# Redesigning an antibody Fv against the copper chaperone CopZ

The target was the copper chaperone CopZ from Spirochaetaceae.

Target sequence: MGLFGLSRGSVEYRVPAMNCGHCEAKITGAVRGVAGVKKARASAPEKRLVLEYRGDTAPDLAAVNAVLKPLGFEAQPVQEQ

Starting Fv, numbered sequentially along each chain: VH: EVQLVESGGGLVQPGGSLRLSCAASEFTFSDYGMSWVRQAPGKGLEWVSVIWDPSLIYYADSVKGRFTISRDNSKNTLYLQMNSLRAEDTGVYYCARNDYSTLDYWGQGTLVTVSS VL: DIQMTQSPSSLSASVGDRVTITCQASQDILFFVNWYQQKPGKAPKLLIFDAANLQTGVPSRFSASGSGTDFTFTISSLQPEDIATYYCHQDLRPPFTFGQGTRLEIK

Predicted structure:
């Protein structure tokens, strides 16, 4: 049984500068350093980054961008509907 | 082939100022980040600054507040304004192109000497 | 700041030798390591990016490996033109620090 109250979640961002597989690896590697991130997946064709995290709160977008911006990338919220 | 040519180095007294330029050619300048890396005589390489765009700039702590990196994409030119120069700023200054975080092409360097 | 410590600081070897240089990061930097060659009086040149990938036009005698904190750079058969100082460089987080360099000479 998973523990009651143990939260897991996923959040998706756009990363417009992600143009190649090399970029995918750099982006997923860099976000490993963000507190709470358990797993990261990136798709250059889709220009999307998906973070899986533990806890009740998604990783702060500012914290994600603190590791990405020095490398020339920026994560942006996905505007659904 | 990518070409980067630095200029503007010279001899300056402590507390003085210099402006370095890096002329870029043979690539689409606006598609790439640009960096400055310096090397004191007989010493190793030290990263100084990177610019991705005018709002996305990072500096080494040793130069923050004294150096300003900038670029003019219409002139394919990278700049480094160096103020309040110190003896420890002496060295060869290289400009380099960022292929994302990797410095894939470098200029020949320009020498800055800060001495009384 | 992330420190990069190279070993050895200098090295003398014969043509044809296998040469190995190591680099240790003070923190986990995953695969975010590049290797540069600087010949006397010249600008640095990128040889290896992302820990193990050979830059276009670089001879296959150059290779590198590692992840985390421990990285290795190898010249499989040393050539006279390989006289240079070699630097490792981390590009995960600013300041983007270089190792102190390894000066390689031919015996």
């Amino acid at each position: 049984m998973g523990l009651f109250g143990l939260s897991r979640g996923s959040v998706e961002y756009r990363v417009p500068a992600m143009n190649c597989g090399h970029c995918e690896a750099k982006i997923t590697g860099a976000v490993r350093g963000v507190a709470g991130v358990k797993k990261a997946r990136a798709s250059a064709p889709e220009k999307r980054l998906v973070l899986e995290y533990r806890g009740d709160t998604a990783p702060d977008l500012a914290a994600v961008n603190a590791v990405l911006k020095p490398l020339g990338f920026e994560a942006q919220p996905v505007q659904e509907q | 082939e990518v070409q980067l040519v630095e200029s503007g180095g010279g001899l300056v007294q402590p507390g003085g100022s210099l402006r370095l330029s890096c002329a870029a050619s043979e690539f689409t300048f606006s598609d790439y980040g640009m960096s400055w890396v310096r090397q004191a005589p007989g010493k190793g390489l030290e990263w100084v600054s990177v610019i991705w765009d005018p709002s996305l700039i990072y500096y080494a702590d040793s130069v923050k507040g004294r150096f300003t990196i900038s670029r003019d994409n219409s002139k394919n030119t990278l700049y480094l304004q160096m103020n309040s120069l110190r003896a420890e700023d002496t060295g060869v200054y290289y400009c380099a192109r960022n292929d994302y975080s990797t410095l894939d092409y470098w200029g020949q360097g320009t020498l800055v000497t800060v001495s009384s | 700041d992330i420190q990069m410590t190279q070993s050895p600081s200098s090295l003398s070897a014969s043509v044809g030798d296998r040469v190995t240089i190591t680099c240790q990061a003070s923190q986990d930097i995953l695969f975010f390591v590049n290797w540069y060659q600087q010949k006397p009086g010249k600008a640095p040149k990128l040889l290896i990016f992302d820990a193990a990938n050979l830059q276009t036009g670089v001879p296959s005698r150059f290779s590198a490996s590692g992840s985390g904190t421990d990285f290795t750079f190898t010249i499989s058969s040393l050539q006279p033109e390989d006289i240079a100082t070699y630097y490792c460089h981390q590009d995960l987080r600013p300041p983007f620090t270089f190792g102190q360099g390894t000066r390689l000479e031919i015996k």

Every structure and binding outcome described here was computed, not measured.

## The aromatic contacts of VH and VL

The first mutant combined VH W52T/T102E with VL F32Y, and the model suggested far lower affinity than the parent's. VH W52 had hydrogen-bonded to the backbone of target P70 and packed on L71 and G72. VL F32 had covered target K26, G29 and A30, while VH T102 only grazed K26. The mutant could not be placed reliably, but threonine probably could not replace tryptophan's broad ring.

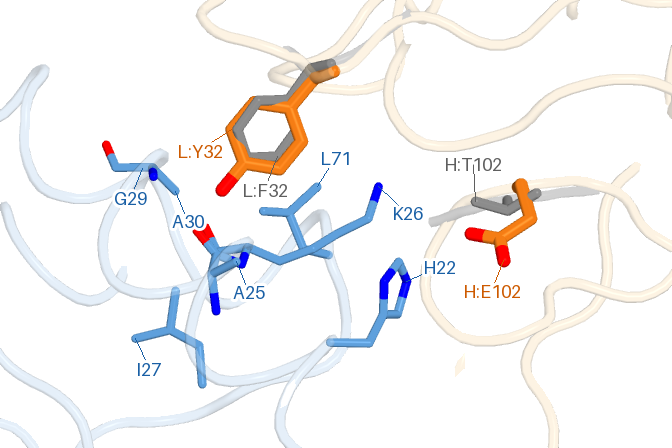
VL F32Y and VH T102E overlaid on the parent's pose near target K26, G29 and A30, with old side chains gray, new ones orange and target residues blue. Each close-up shows one of several predicted models, with close polar atoms joined by dashes; the description keeps to bonds found in a majority of the models.

In the VH Y100L mutant, the predicted interaction was weakened. The tyrosine had hydrogen-bonded to target N19 and the A17 backbone, and packed against C23 and F73. Leucine left the binding pose uncertain. It has neither a ring nor a polar group, which suggests that hydrophobic bulk alone was insufficient here.

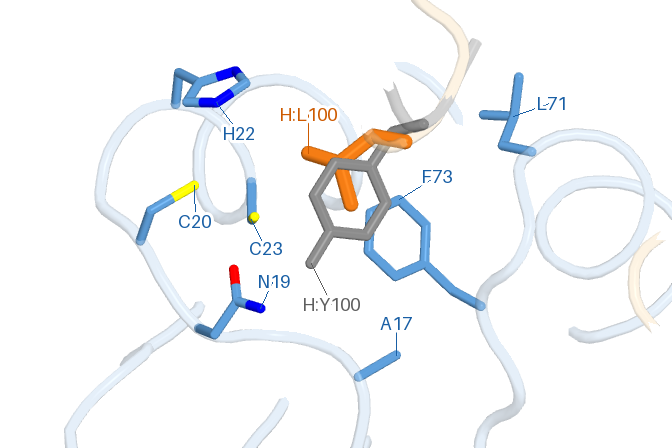
VH Y100L with target A17, N19, C23 and F73.

VL F32W/F49I/P94L severely undermined the modelled interaction. In the parent, these residues had met the target at K26, G29 and A30, at H22, and at P70, respectively. A larger ring might crowd the target helix, and losing proline might loosen CDR-L3, but without a dependable pose neither explanation could be checked.

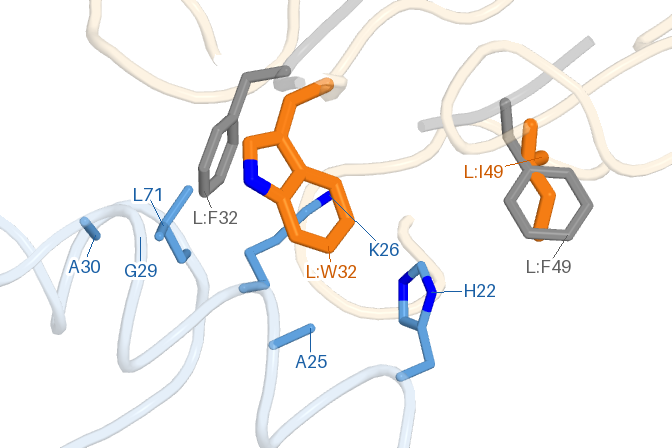
VL F32W/F49I near target H22, K26, G29 and A30.

With VH W52S/Y100T and VL D50Q introduced, predicted affinity fell sharply. VL D50 had formed a salt bridge with target K26 and a hydrogen bond with H22. Neutralizing it while shrinking two aromatic contacts plausibly removed too much of the interface, and no clear binding mode emerged.

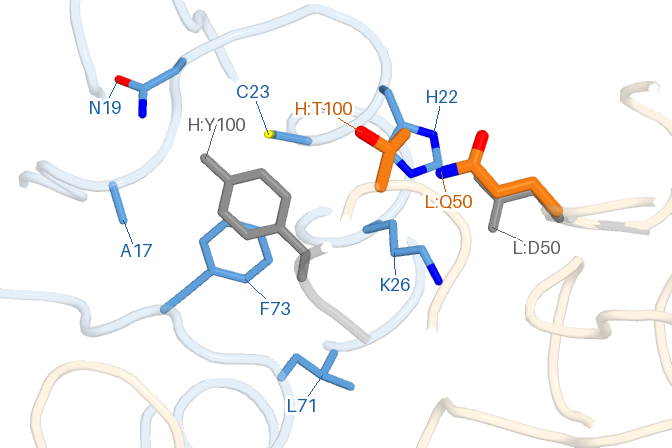
VH Y100T and VL D50Q overlaid on the parent's pose near target N19, H22 and K26.

The mutant carrying VH Y58F/Y100E and VL F32Q behaved as a badly compromised binder in the model. VH Y58 had rested on target K69 and P70, and phenylalanine kept its ring. The other changes traded rings for flexible polar side chains, which may explain why the pose became uncertain.

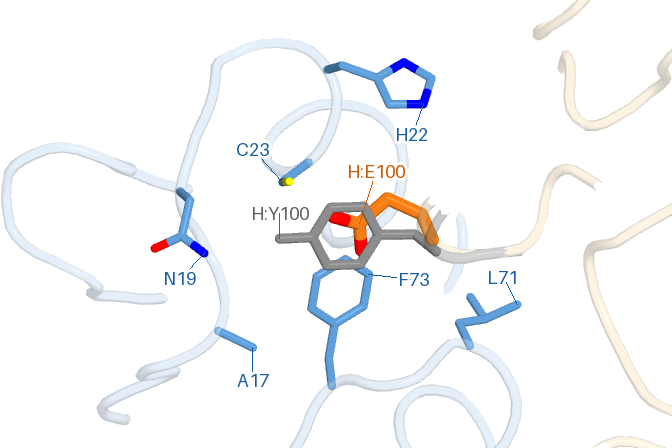
VH Y100E overlaid on the parent's pose near target A17, N19, C23 and F73.

## Around target K26

Engineered into the parent, VH Y58E with VL D91V greatly loosened predicted binding. The pair removed the ring lying on target K69 and P70 and a salt bridge to K26. Glutamate could in principle pair with K69, but there was no reliable pose to support that.

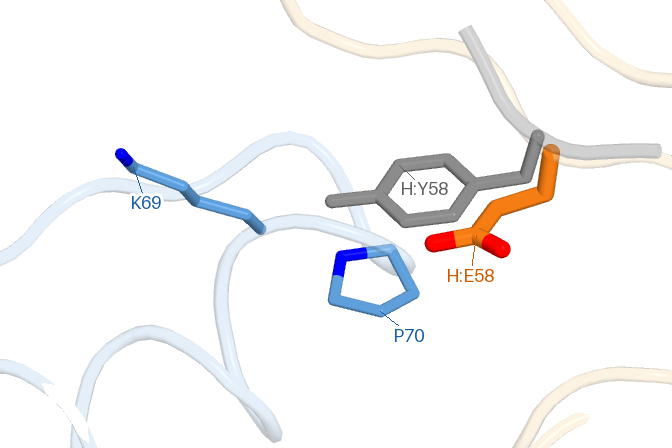
VH Y58E overlaid on the parent's pose beside target K69 and P70.

The model put the affinity of VH Y100M with VL F32Y far below the parent's, and could not settle on a pose. Methionine could not reproduce tyrosine's hydrogen bonds to target A17 and N19. The added hydroxyl at VL 32 may also have suited the nonpolar patch at target G29 and A30 poorly.

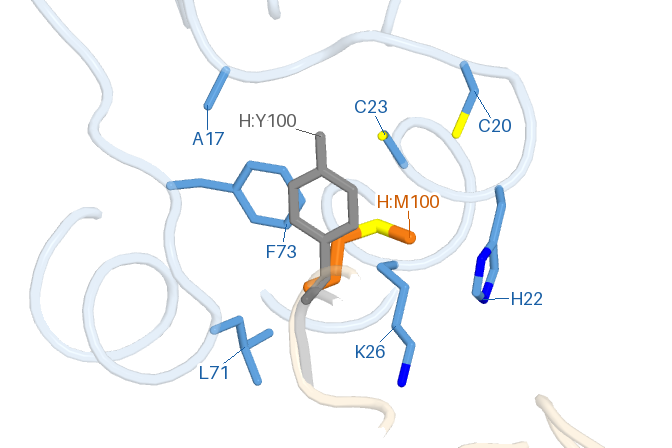
VH Y100M near target A17, C23 and F73.

In the VL L30M/F31N/F32Y mutant, the computed interaction was much weaker. VL L30 had packed on target G29, and VL F31 on A25 and K26. The new pose was uncertain, but a more polar CDR-L1 probably matched this helix face less well. F32Y had appeared in three losing mutants, though never alone.

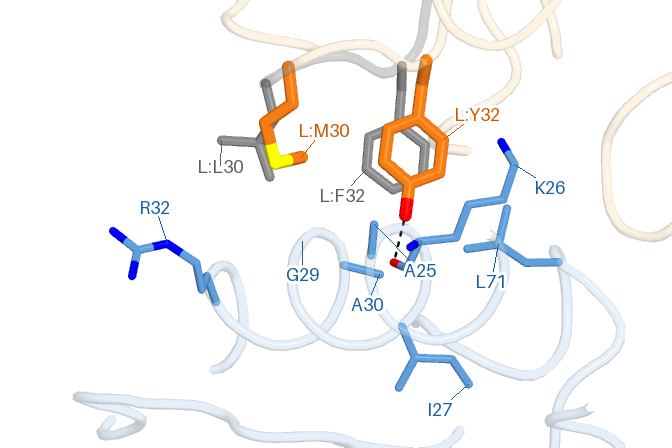
VL L30M/F32Y near target A25, K26, G29 and A30.

VL D91G reinforced the predicted interaction, and this mutant became the parent. The salt bridge to target K26 disappeared, and glycine only brushed L71. VH Y100 gained packing on K26, while target H22 lost its packing with VL F49 and its hydrogen bond with VL D50. These contacts did not clearly explain the gain. Perhaps D50 already satisfied the lysine, making a second acid costly to bury. Valine here had been paired with another change, so its own effect was unknown.

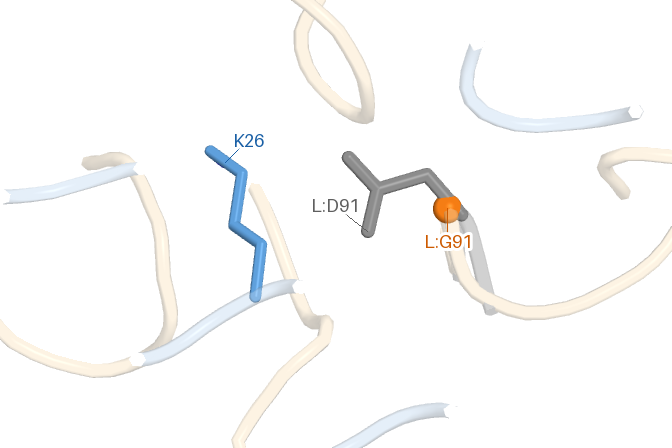
VL D91G beside target K26.

## CDR-L3, CDR-H3 and the target backbone

With VL L30I/F96Y introduced, predicted affinity rose, and both changes were kept. VL F96 had simply packed on target P70, whereas tyrosine hydrogen-bonded to its backbone, and VH W52 lost its own bond there. VL I30 only skimmed target G29 and A30, and VL F32 and L92 lost their packing on those two residues, respectively. The new hydroxyl may have been a better partner for the P70 carbonyl, although neither change was tested alone.

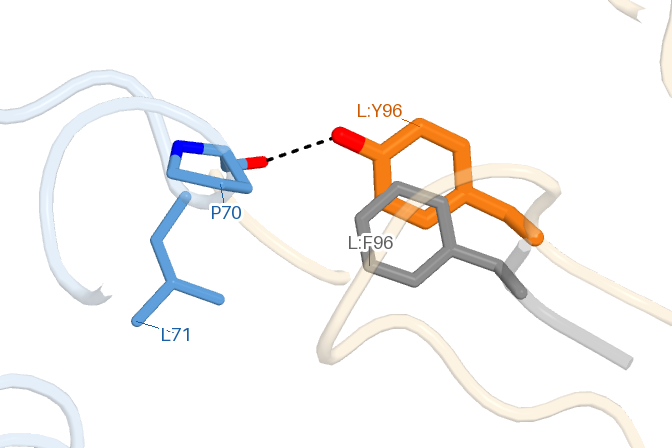
VL F96Y beside target P70 and L71.

The mutant with VH Y100H/T102I and VL I29V behaved as an improved binder in the model, and became the parent. Histidine kept the hydrogen bond to target N19 and the packing on K26 and F73. It gave up C23, packed on A17, and moved its backbone hydrogen bond from A17 to L71. VH W52 also gained packing on target P70. VH 102 still only grazed target K26, and VL 29 still made no steady contact. A compact polar ring seemed to suit the site, but the credit belonged to the three changes together.

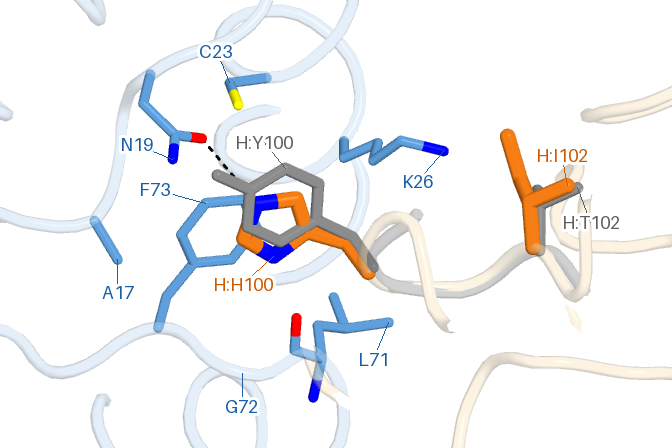
VH Y100H/T102I near target A17, N19, K26, L71 and F73.

## Along target K69 to F73

Introduced into this parent, VH L56Q/Y58V loosened predicted binding considerably. Leucine had packed on target K69 and G72, but glutamine made only glancing contact with them and F73. Valine lost tyrosine's hold on target K69 and P70, probably because it was too short. New packing between VH H100 and target G72 did not compensate.

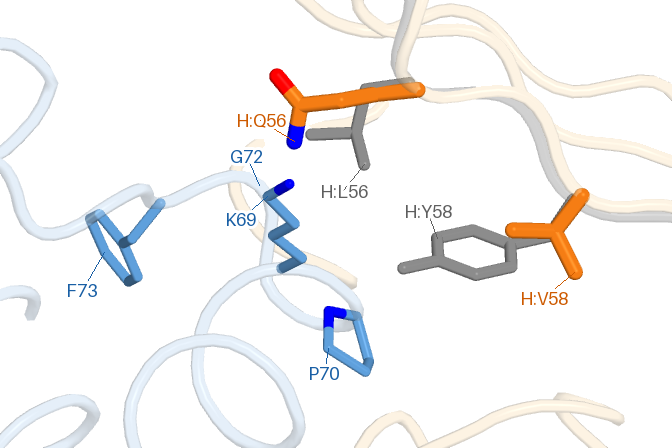
VH L56Q/Y58V with target K69, P70, G72 and F73.

The model suggested that VH Y58L with VL P94D/Y96A left affinity far lower than before. All three original residues had contacted target P70, two through packing and VL Y96 through its hydrogen bond. Dismantling that cluster and placing a charge beside a nonpolar ring probably explained the lack of a reliable pose.

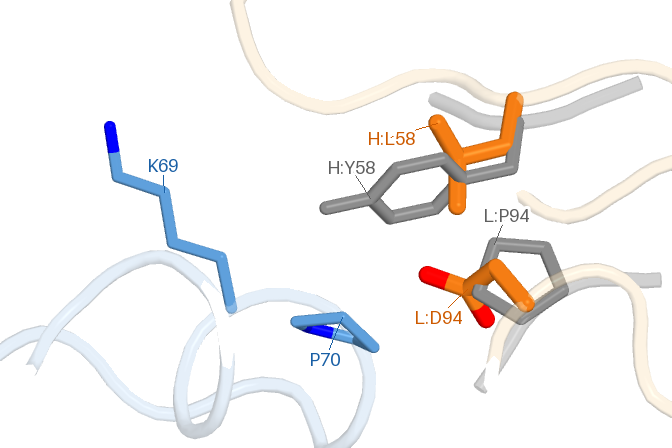
VL P94D and VH Y58L overlaid on the parent's pose near target K69 and P70.

In the mutant with VH H100Y/S101T and VL Y96F, the predicted interaction was greatly weakened. The restored VH Y100 bonded to the target A17 backbone but lacked histidine's bonds to N19 and L71. VH S101 had hydrogen-bonded to target K26, whereas threonine packed on L71 instead. VL F96 packed on target P70 without bonding to it. Losing these polar contacts together was the likely cost.

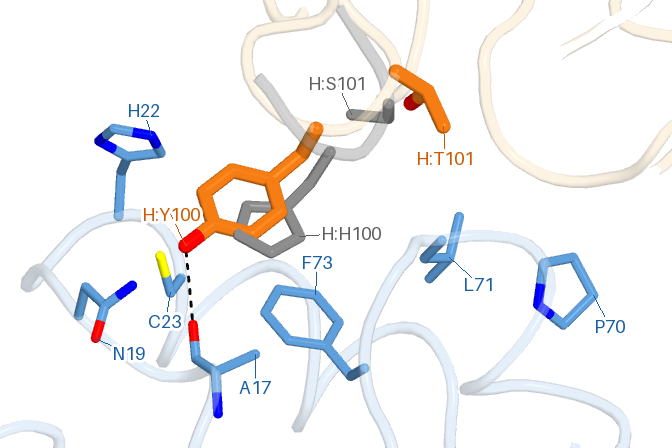
VH H100Y/S101T near target A17, N19, L71 and F73.

VH W52M/H100V heavily undermined the modelled interaction and left the pose uncertain. Tryptophan had spanned target P70, L71 and G72, and histidine had bonded to N19 and L71. The replacements stayed hydrophobic, but presumably lacked the flat surfaces and polar groups those contacts needed.

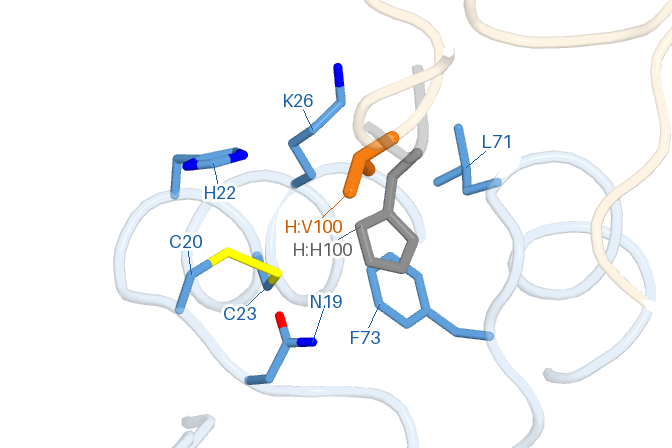
VH H100V near target N19, K26, L71 and F73.

## What CopZ wants from a binder

The best design carried VH Y100H/T102I and VL I29V/L30I/D91G/F96Y. It was predicted to bind far better than the starting Fv, with a confidently modelled interface.

Final sequence: VH: EVQLVESGGGLVQPGGSLRLSCAASEFTFSDYGMSWVRQAPGKGLEWVSVIWDPSLIYYADSVKGRFTISRDNSKNTLYLQMNSLRAEDTGVYYCARNDHSILDYWGQGTLVTVSS VL: DIQMTQSPSSLSASVGDRVTITCQASQDVIFFVNWYQQKPGKAPKLLIFDAANLQTGVPSRFSASGSGTDFTFTISSLQPEDIATYYCHQGLRPPYTFGQGTRLEIK

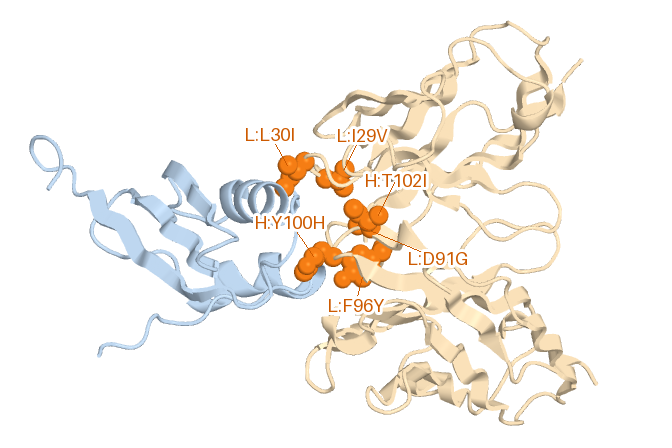
The final complex, with the target pale blue, the binder pale orange and side chains that differ from the start as orange spheres.

The predictions favored a ring-rich surface around target K69 to G72. VH W52, L56 and Y58 supplied packing, VL R93 and P94 touched target P70, and VL Y96 hydrogen-bonded to its backbone. At VH 100 they favored a ring that can hydrogen-bond, with histidine reaching target N19 and L71 in the best design.

Target K26 was best served by VL F31 and F32 along its side chain, one acid at VL D50 and the small hydroxyl of VH S101. VL F49 packed on nearby target H22, and glycine was preferred to aspartate at VL 91.

The predictions argued against leucine at VH 100. They also disfavored mutants that removed the rings at VH 52, 58 or 100, altered VL F32 or stripped the cluster around target P70, although that evidence came from combined changes.